# Fitting a nanobody to a strand edge and a proline-rich tail

How does one small protein hold two very different surfaces? This site on a ubiquitin-like domain-containing protein from Pentapetalae offers a strand edge, whose backbone can take hydrogen-bonding partners, beside a helix with greasy side chains. It also includes a tail rich in proline and serine, with few large groups to grip.

The target sequence: MSQSSRPNSPDDQTAMYIRVKRNKITYFVTCVPSETILQIKEKLQELIDQPVNDQRLILMPNREVLDDSKSLADQKVENDAVVALTLRKDDNEFEDVNITRPTDYSPSPDGGSNW

The starting binder, a nanobody: QVQLVESGGGLVQAGGSLRLSCAASGFTGGILEMHWYRQAPGKEREWVAAIYVELDTTHYADSVKGRFTISRDNAKNTVYLQMNSLKPEDTAVYYCNVYARAAPGIEASYWGQGTQVTVSA

A model of the two together, with the target as the first chain:
Amino acid sequence: MSQSSRPNSPDDQTAMYIRVKRNKITYFVTCVPSETILQIKEKLQELIDQPVNDQRLILMPNREVLDDSKSLADQKVENDAVVALTLRKDDNEFEDVNITRPTDYSPSPDGGSNW
Amino acid sequence: QVQLVESGGGLVQAGGSLRLSCAASGFTGGILEMHWYRQAPGKEREWVAAIYVELDTTHYADSVKGRFTISRDNAKNTVYLQMNSLKPEDTAVYYCNVYARAAPGIEASYWGQGTQVTVSA
């Protein structure tokens, strides 16, 4: 096992989070800008028991469908971004975006969650 | 998987009392915060009360202080809102909201379907 005196990889330099929203649930996903959308979907797969291929992530408000192979930074997904999650209903059809609260709110009285 | 089931709403005369319950199930990670919100017709949803689990503190909106009490059953994942001295202005749909750890690096905010409280003059 080798050790390095250099800072951690670029993935460890800046922590961020995104708000992945579907229906009445908001997931606050801790991540780094170099993570890919595939990696985000893999985290969600474990939690929601939905295969990566049945997930579609859409950057709001622009409604830009996010590419699995590209990083958050490559697609200009910034800290505190709202990302809609839609699930595949049947072969090749995804549900419509349904975000009941376009303006997000914090669960805490004093502001957003940066955990 | 996660379910929030609200109950206890109804019709009550002004000055009366109601106790709302929110039974939370299916949480695999720790619950961090439990909240009540309400929304009256034509108005924005407003925050009512909260429990911060790790701090073991409760908090209230000014409009309900002294009349409403939020509490939690330690043996169950159930939060209550005891509403006393009810006023017609308290008429609203009351929503349970839970903020919890969902997975490593992921917290989540969950909402119930709401329970109607109607306070007649």

Numbering runs sequentially along each chain, with no antibody scheme. All structures and binding effects here are model predictions, and experiments might show otherwise.

At the start, the binder's CDR3 loop and neighboring Trp111 run along the target from Lys24 to Thr30, pairing backbone with backbone. Every edit is made to the binder, and each variant is compared with the running best, initially the starting design.

## Y52F

Tyr52, in CDR2, grazes the target's Pro107. What would you expect if Y52F removes its hydroxyl?

Expect weaker binding, according to the prediction. Phe52 holds no steady contact and the pose shifts, suggesting that the hydroxyl helps locate the binder against the tail.

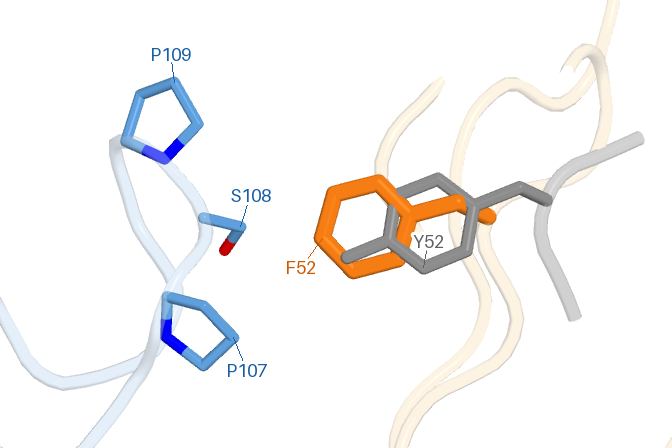
Y52F near the target's Pro107, Ser108 and Pro109, with the old side chain gray, the new one orange and target residues blue. Throughout, dashed lines are the polar contacts of just the one model drawn; the description keeps to bonds found in a majority of the models.

## G105L and I106L

In CDR3, Gly105 hydrogen-bonds through its backbone to the target's Thr30, while Ile106 nestles against the target's Tyr27, Val29, Lys43 and Leu47. Is the variant with G105L and I106L predicted to bind more strongly?

No, it appears to bind far more weakly, and no reliable pose emerges. Leucine could crowd the glycine's position or misfit the isoleucine's pocket; the pair cannot tell us which.

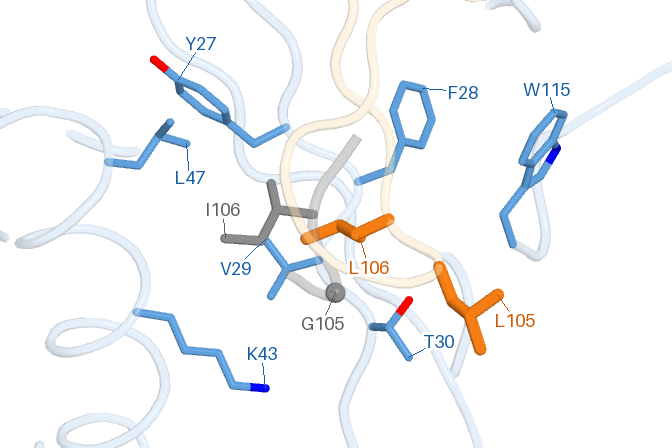
G105L and I106L laid onto the earlier pose, near the target's Tyr27, Val29, Thr30, Lys43 and Leu47.

## Y52W and Y110R

Tyr52 skims the target's Pro107, and CDR3's Tyr110 rests on the target's Ile25. Do Y52W and Y110R leave the target more firmly bound?

No, much less firmly in the model, which cannot place the binder with confidence. Either a larger ring at the tail or a positive charge near the target's Lys24 might be responsible.

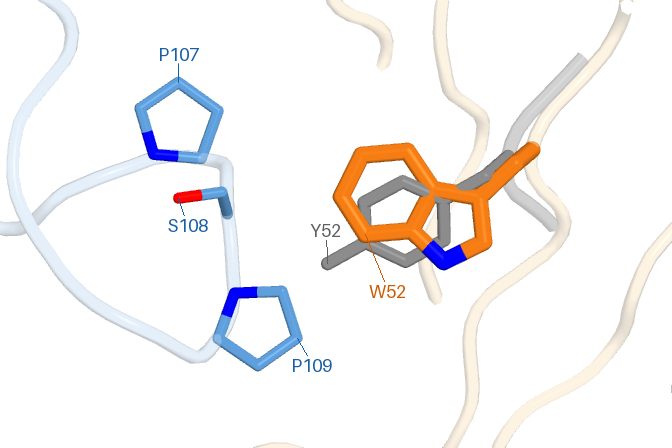
Y52W laid onto the earlier pose, beside the target's Pro107, Ser108 and Pro109.

## Y99K and Y110A

CDR3's Tyr99 lies against the target's Phe28, and Tyr110 against its Ile25. What happens if Y99K and Y110A remove both rings?

Expect stronger predicted binding; this becomes the running best. Lys99 only brushes the target's Asp104 and Ser106, and Ala110 its Lys24 and Ile25. But the pose shifts: binder Tyr52 now hydrogen-bonds to the backbone of the target's Pro107, and binder Leu55 meets its Pro109. Shedding bulk may let the tail settle closer, though neither edit can claim that alone.

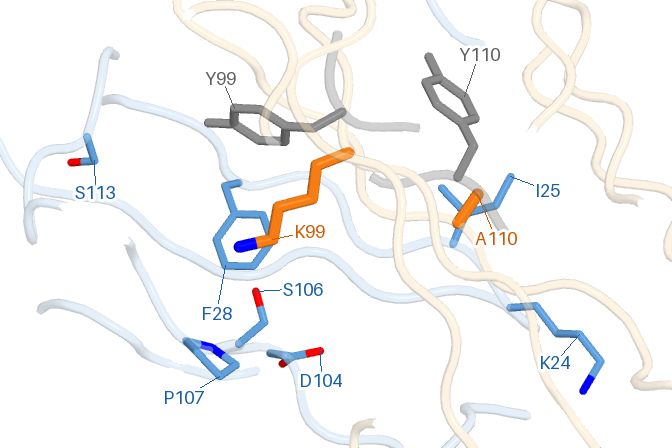
Y99K and Y110A with the target's Lys24, Ile25, Phe28, Asp104 and Ser106.

## K99Q and G105T

Lys99 lightly touches the target's Asp104 and Ser106, and Gly105 bonds to its Thr30. Is a variant carrying K99Q and G105T predicted to bind more strongly?

No, far more weakly, and in a different pose. Gln99 just reaches the target's Lys21, while Thr105 grazes its Phe28 and makes no bond to Thr30. A branched side chain may disrupt the strand pairing, but the lost charge could also matter.

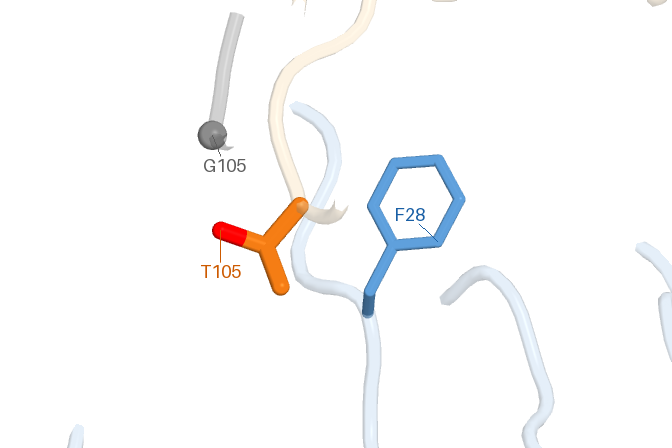
G105T near the target's Phe28, with the old binder laid onto the new pose.

## G105V

Now Gly105, the partner of the target's Thr30, changes alone. Does G105V give a firmer hold?

No, the computed hold is much weaker, with no dependable pose. Leucine, threonine and valine here all accompany large losses, and valine does so unaided. The position probably needs glycine's small size or its freedom to bend.

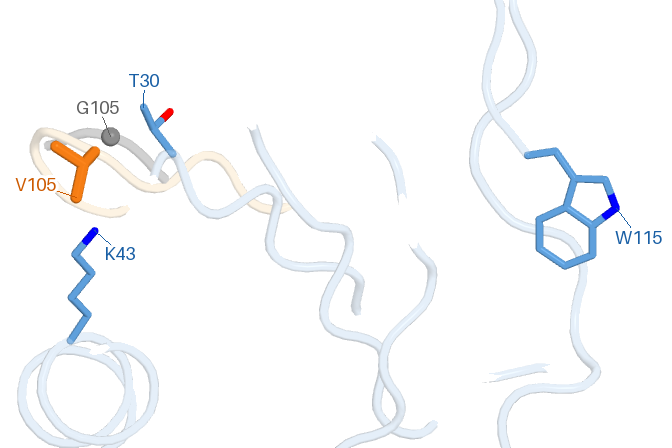
G105V with the target's Thr30, Lys43 and Trp115.

## Y52E

Tyr52 now bonds to the backbone of the target's Pro107 and leans on its Ser108 and Pro109. What would you expect from Y52E?

Expect far weaker predicted binding. Glu52 finds no lasting contact, and the binder sits differently. A carboxylate can neither donate a hydrogen bond to a backbone carbonyl nor offer proline a flat face. With the phenylalanine result, this suggests that tyrosine's ring and hydroxyl work together.

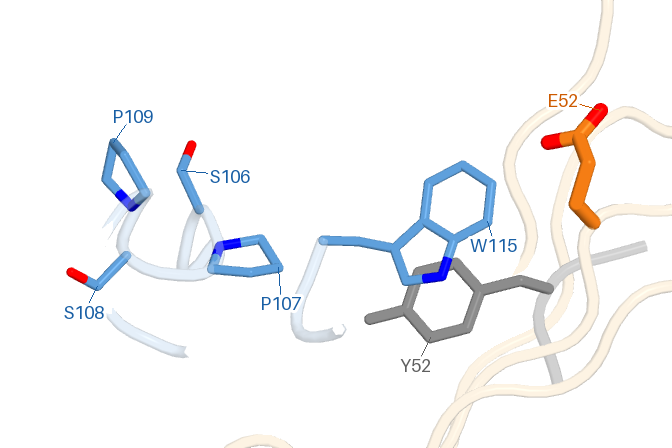
Y52E beside the target's Pro107, Ser108 and Pro109.

## E107L

CDR3's Glu107 pairs its backbone with the target's Phe28. Is the E107L variant predicted to bind more strongly?

Yes, and it becomes the running best. Leu107 preserves the backbone bond and adds contact with the target's Trp115. A hydrocarbon side chain likely suits these aromatic neighbors better than a charge that prefers water.

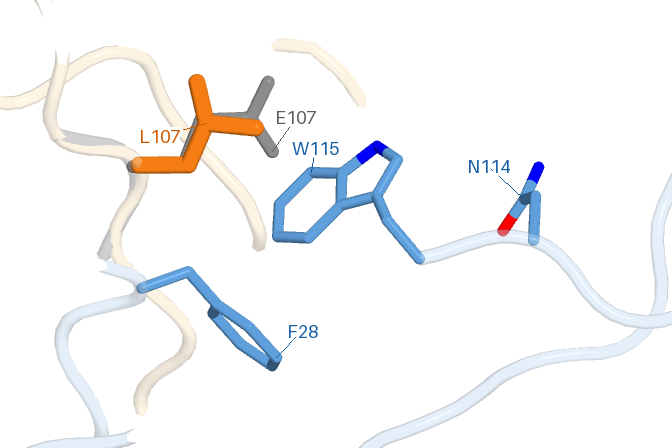
E107L with the target's Phe28, Asn114 and Trp115.

## A100D and L107Q

In CDR3, Ala100 brushes the target's Trp115, while Leu107 presses against it and bonds to the target's Phe28. Do A100D and L107Q tighten the hold?

No, predicted binding drops sharply, and no credible pose remains. Both edits put polar groups beside the tryptophan, a plausible cost that we cannot divide between them.

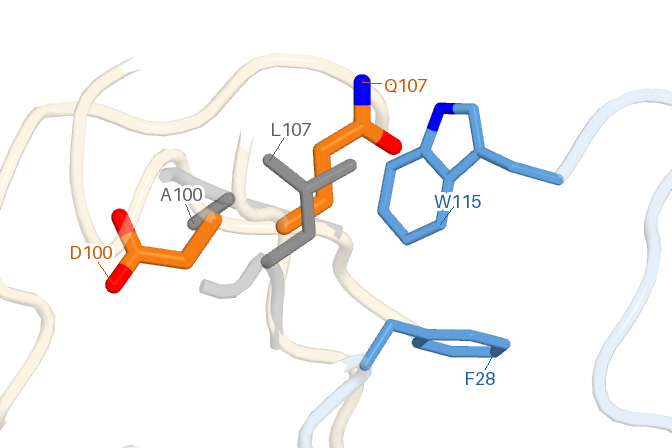
A100D and L107Q laid onto the earlier pose, near the target's Phe28 and Trp115.

## L32A

Leu32, in CDR1, makes only glancing contact with the target's Trp115. What should trimming it with L32A do?

Expect much weaker binding in the model. Ala32 keeps no steady contact. So slight a lost touch hardly explains this; leucine may also support the binder's own loops.

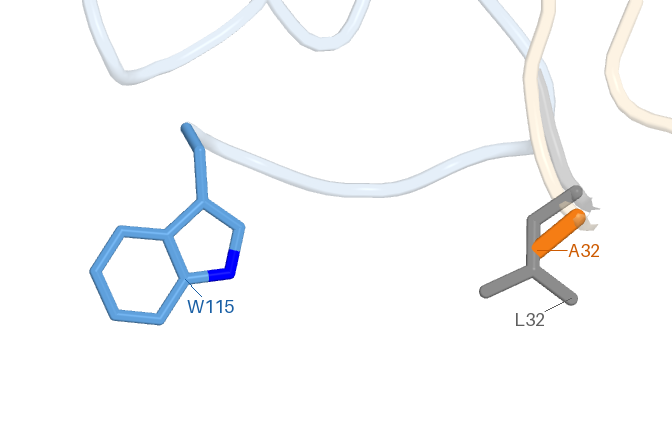
L32A near the target's Trp115.

## L107A

Leu107 bonds to the backbone of the target's Phe28 and lies against its Trp115. Is the L107A variant predicted to bind more strongly?

Yes, giving a new running best. Ala107 keeps the bond and fits against both rings. Elsewhere, binder Leu32 meets the target's Ser113, binder Glu33 hydrogen-bonds to that serine, and framework Tyr37 bonds to the backbone of the target's Asp104. A methyl group seems to supply nonpolar contact while leaving the tail room to approach.

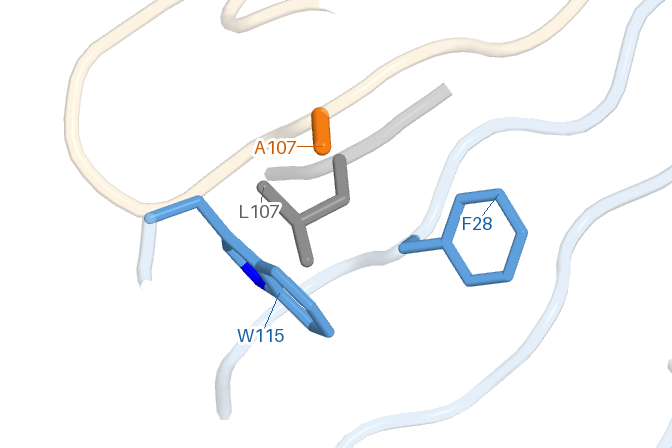
L107A with the target's Phe28 and Trp115.

## I106V and S109T

Ile106 fills the space among the target's Tyr27, Val29, Lys43 and Leu47, and CDR3's Ser109 pairs with the backbone of its Thr26. Do I106V and S109T leave the target more firmly bound?

No, less firmly, by prediction. Val106 no longer reaches the target's Lys43 or Leu47. Thr109 keeps its bond and touches the target's Phe28, but binder Ala107 loses its packing on that ring, and Tyr37 loses its bond to the target's Asp104. An underfilled pocket, crowding at the ring, or both could be the cause.

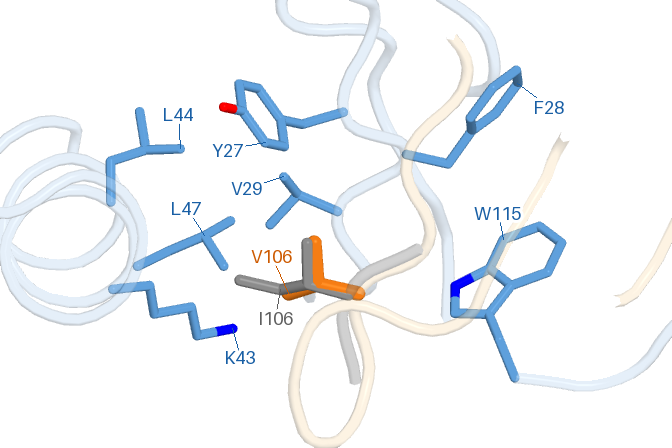
I106V with the target's Tyr27, Val29, Lys43 and Leu47.

## A107K

Ala107 sits against the target's Phe28 and Trp115. What would you expect from A107K?

Expect weaker predicted binding. Lys107 retains the backbone bond and the tryptophan contact, but not the packing on Phe28. Binder His35 and Lys99 gain hydrogen bonds to the target's Ser106, yet binder Leu32, Tyr37 and Trp47 lose contacts along the tail. The long, charged side chain probably nudges the tail out of place.

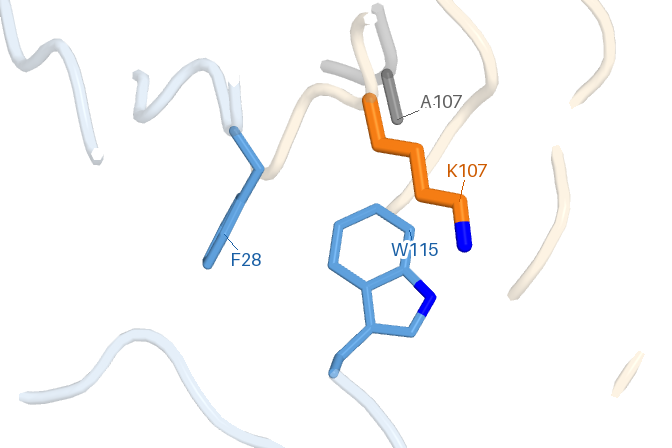
A107K with the target's Phe28 and Trp115.

## A110Y

Ala110 scarcely touches the target's Lys24 and Ile25. Is A110Y, which restores the original tyrosine, predicted to strengthen binding?

No, it appears comparable, so alanine stays. Tyr110 rests on the target's Ile25 again, to no evident benefit. This hints that Y99K drove the earlier paired gain, although the background has since changed.

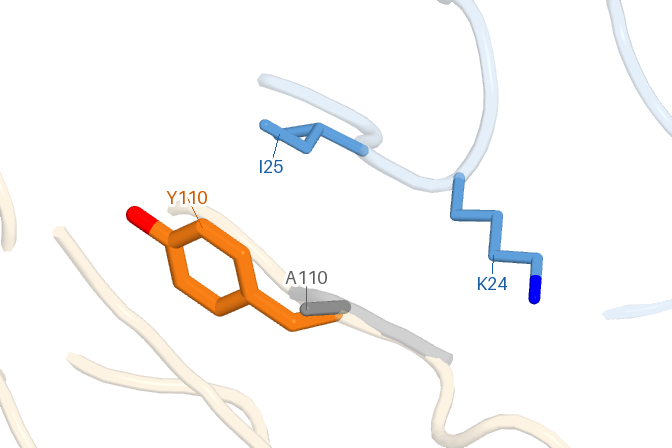
A110Y beside the target's Lys24 and Ile25.

## A107T

Ala107 touches both of the target's nearby rings, Phe28 and Trp115. Does the modestly larger side chain of A107T give a firmer hold?

No, the modelled hold is weaker. Thr107 keeps only the backbone bond, and the pose shifts. Binder Lys99 gains a bond to the target's Ser106, but binder Leu32 and Glu33 release its Ser113. Of the residues tried here, small, nonpolar alanine seems to fit best.

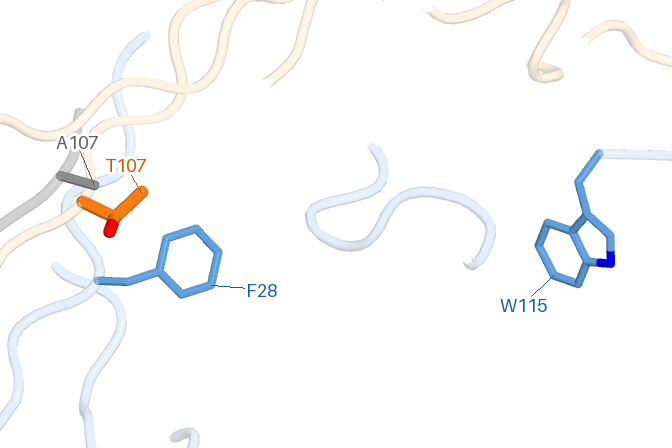
A107T with the target's Phe28 and Trp115.

## S109F

Ser109 bonds through its backbone to the target's Thr26. What happens if S109F adds a ring?

Expect far weaker predicted binding. Phe109 keeps the bond and reaches the target's Phe28 and Asp104, but binder Glu33, Tyr37 and Trp47 give up contacts with the target's Ser113, Asp104 and Ser106, respectively. Threonine here also accompanied loss of the Tyr37 bond, so extra bulk may obstruct the tail.

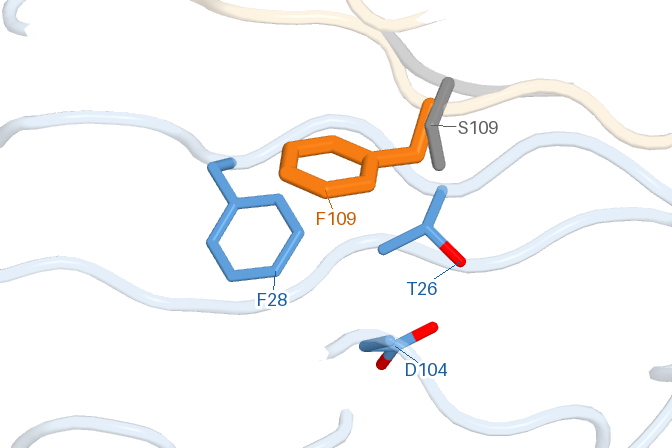
S109F with the target's Thr26, Phe28 and Asp104.

## Y52P and S109P

Tyr52 holds the target's Pro107 and Pro109, while Ser109 pairs with its Thr26. Is a variant with Y52P and S109P predicted to bind more strongly?

No, far more weakly, with no trustworthy pose. Proline lacks both the backbone NH used in strand pairing and tyrosine's aromatic ring and hydroxyl, so either edit could be responsible.

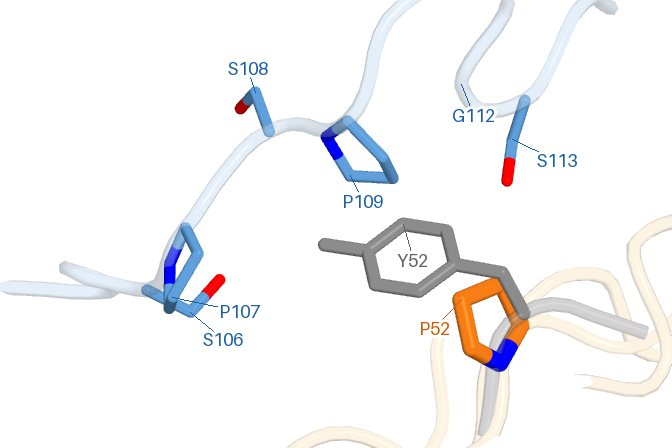
Y52P laid onto the earlier pose, near the target's Pro107, Ser108 and Pro109.

## L32Q

Leu32 now rests against the target's Ser113. Does L32Q leave the target more firmly bound?

No, much less firmly in the prediction. Gln32 makes no stable contact, binder Glu33 lets go of the target's Ser113, and binder Tyr37 loses its bond to the target's Asp104. Since alanine also fares poorly, this position probably needs nonpolar bulk to organize the surface that receives the tail.

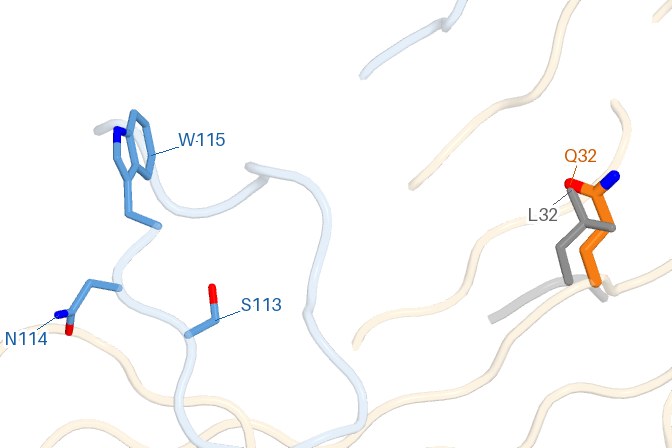
L32Q with the target's Ser113, Asn114 and Trp115.

## E33H

CDR1's Glu33 lies against the target's Ser113 and hydrogen-bonds to it. What would you expect from E33H?

Expect a large drop in predicted binding. His33 merely grazes the target's Trp115, and binder Leu32, Tyr37 and Trp47 lose tail contacts too. Glutamate's flexible carboxylate likely anchors the serine in a way the histidine ring cannot.

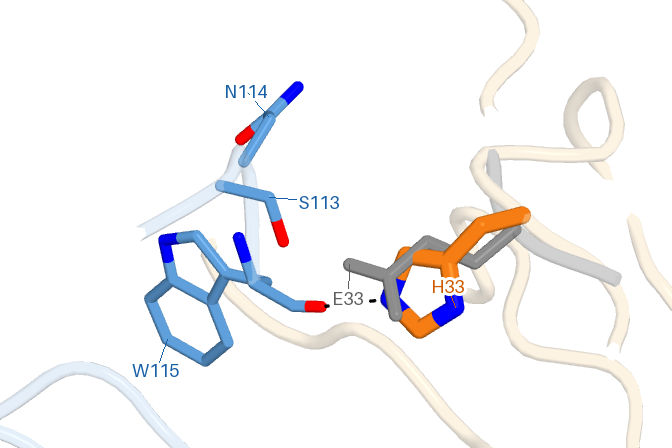
E33H with the target's Ser113, Asn114 and Trp115.

## What this target wants

The best design carries Y99K, E107A and Y110A. It is predicted to bind far better than the start, with a confidently modelled interface.

Its sequence: QVQLVESGGGLVQAGGSLRLSCAASGFTGGILEMHWYRQAPGKEREWVAAIYVELDTTHYADSVKGRFTISRDNAKNTVYLQMNSLKPEDTAVYYCNVKARAAPGIAASAWGQGTQVTVSA

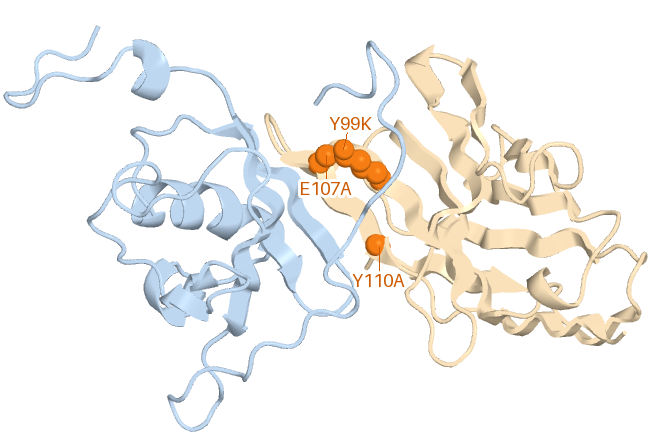
The whole final complex, with the target pale blue, the binder pale orange and side chains that differ from the start as orange spheres.

Along the strand, the predictions favor unbroken backbone pairing from binder residues 105, 107, 109 and 111. They favor glycine at 105, an isoleucine at 106 that reaches the target's helix, alanine at 107 beside the target's Phe28 and Trp115, and a small serine at 109. Binder Lys99 ends up against those same two rings, while position 110 accepts alanine or tyrosine.

Along the tail, they favor the binder's Tyr52 for its ring and hydroxyl, Leu32 for nonpolar bulk, and Glu33 for its bond to the target's Ser113. Binder Tyr37, Trp47, Leu55 and His59 also line the tail, and binder Glu44 forms a salt bridge with the target's Arg101, though none of these is edited.

The predictions argue against bulk at binder positions 105 and 109, charged or polar side chains at 107, and the replacements tried at 32, 33 and 52. Above all, they disfavor gaining a local contact at the cost of dislodging the tail.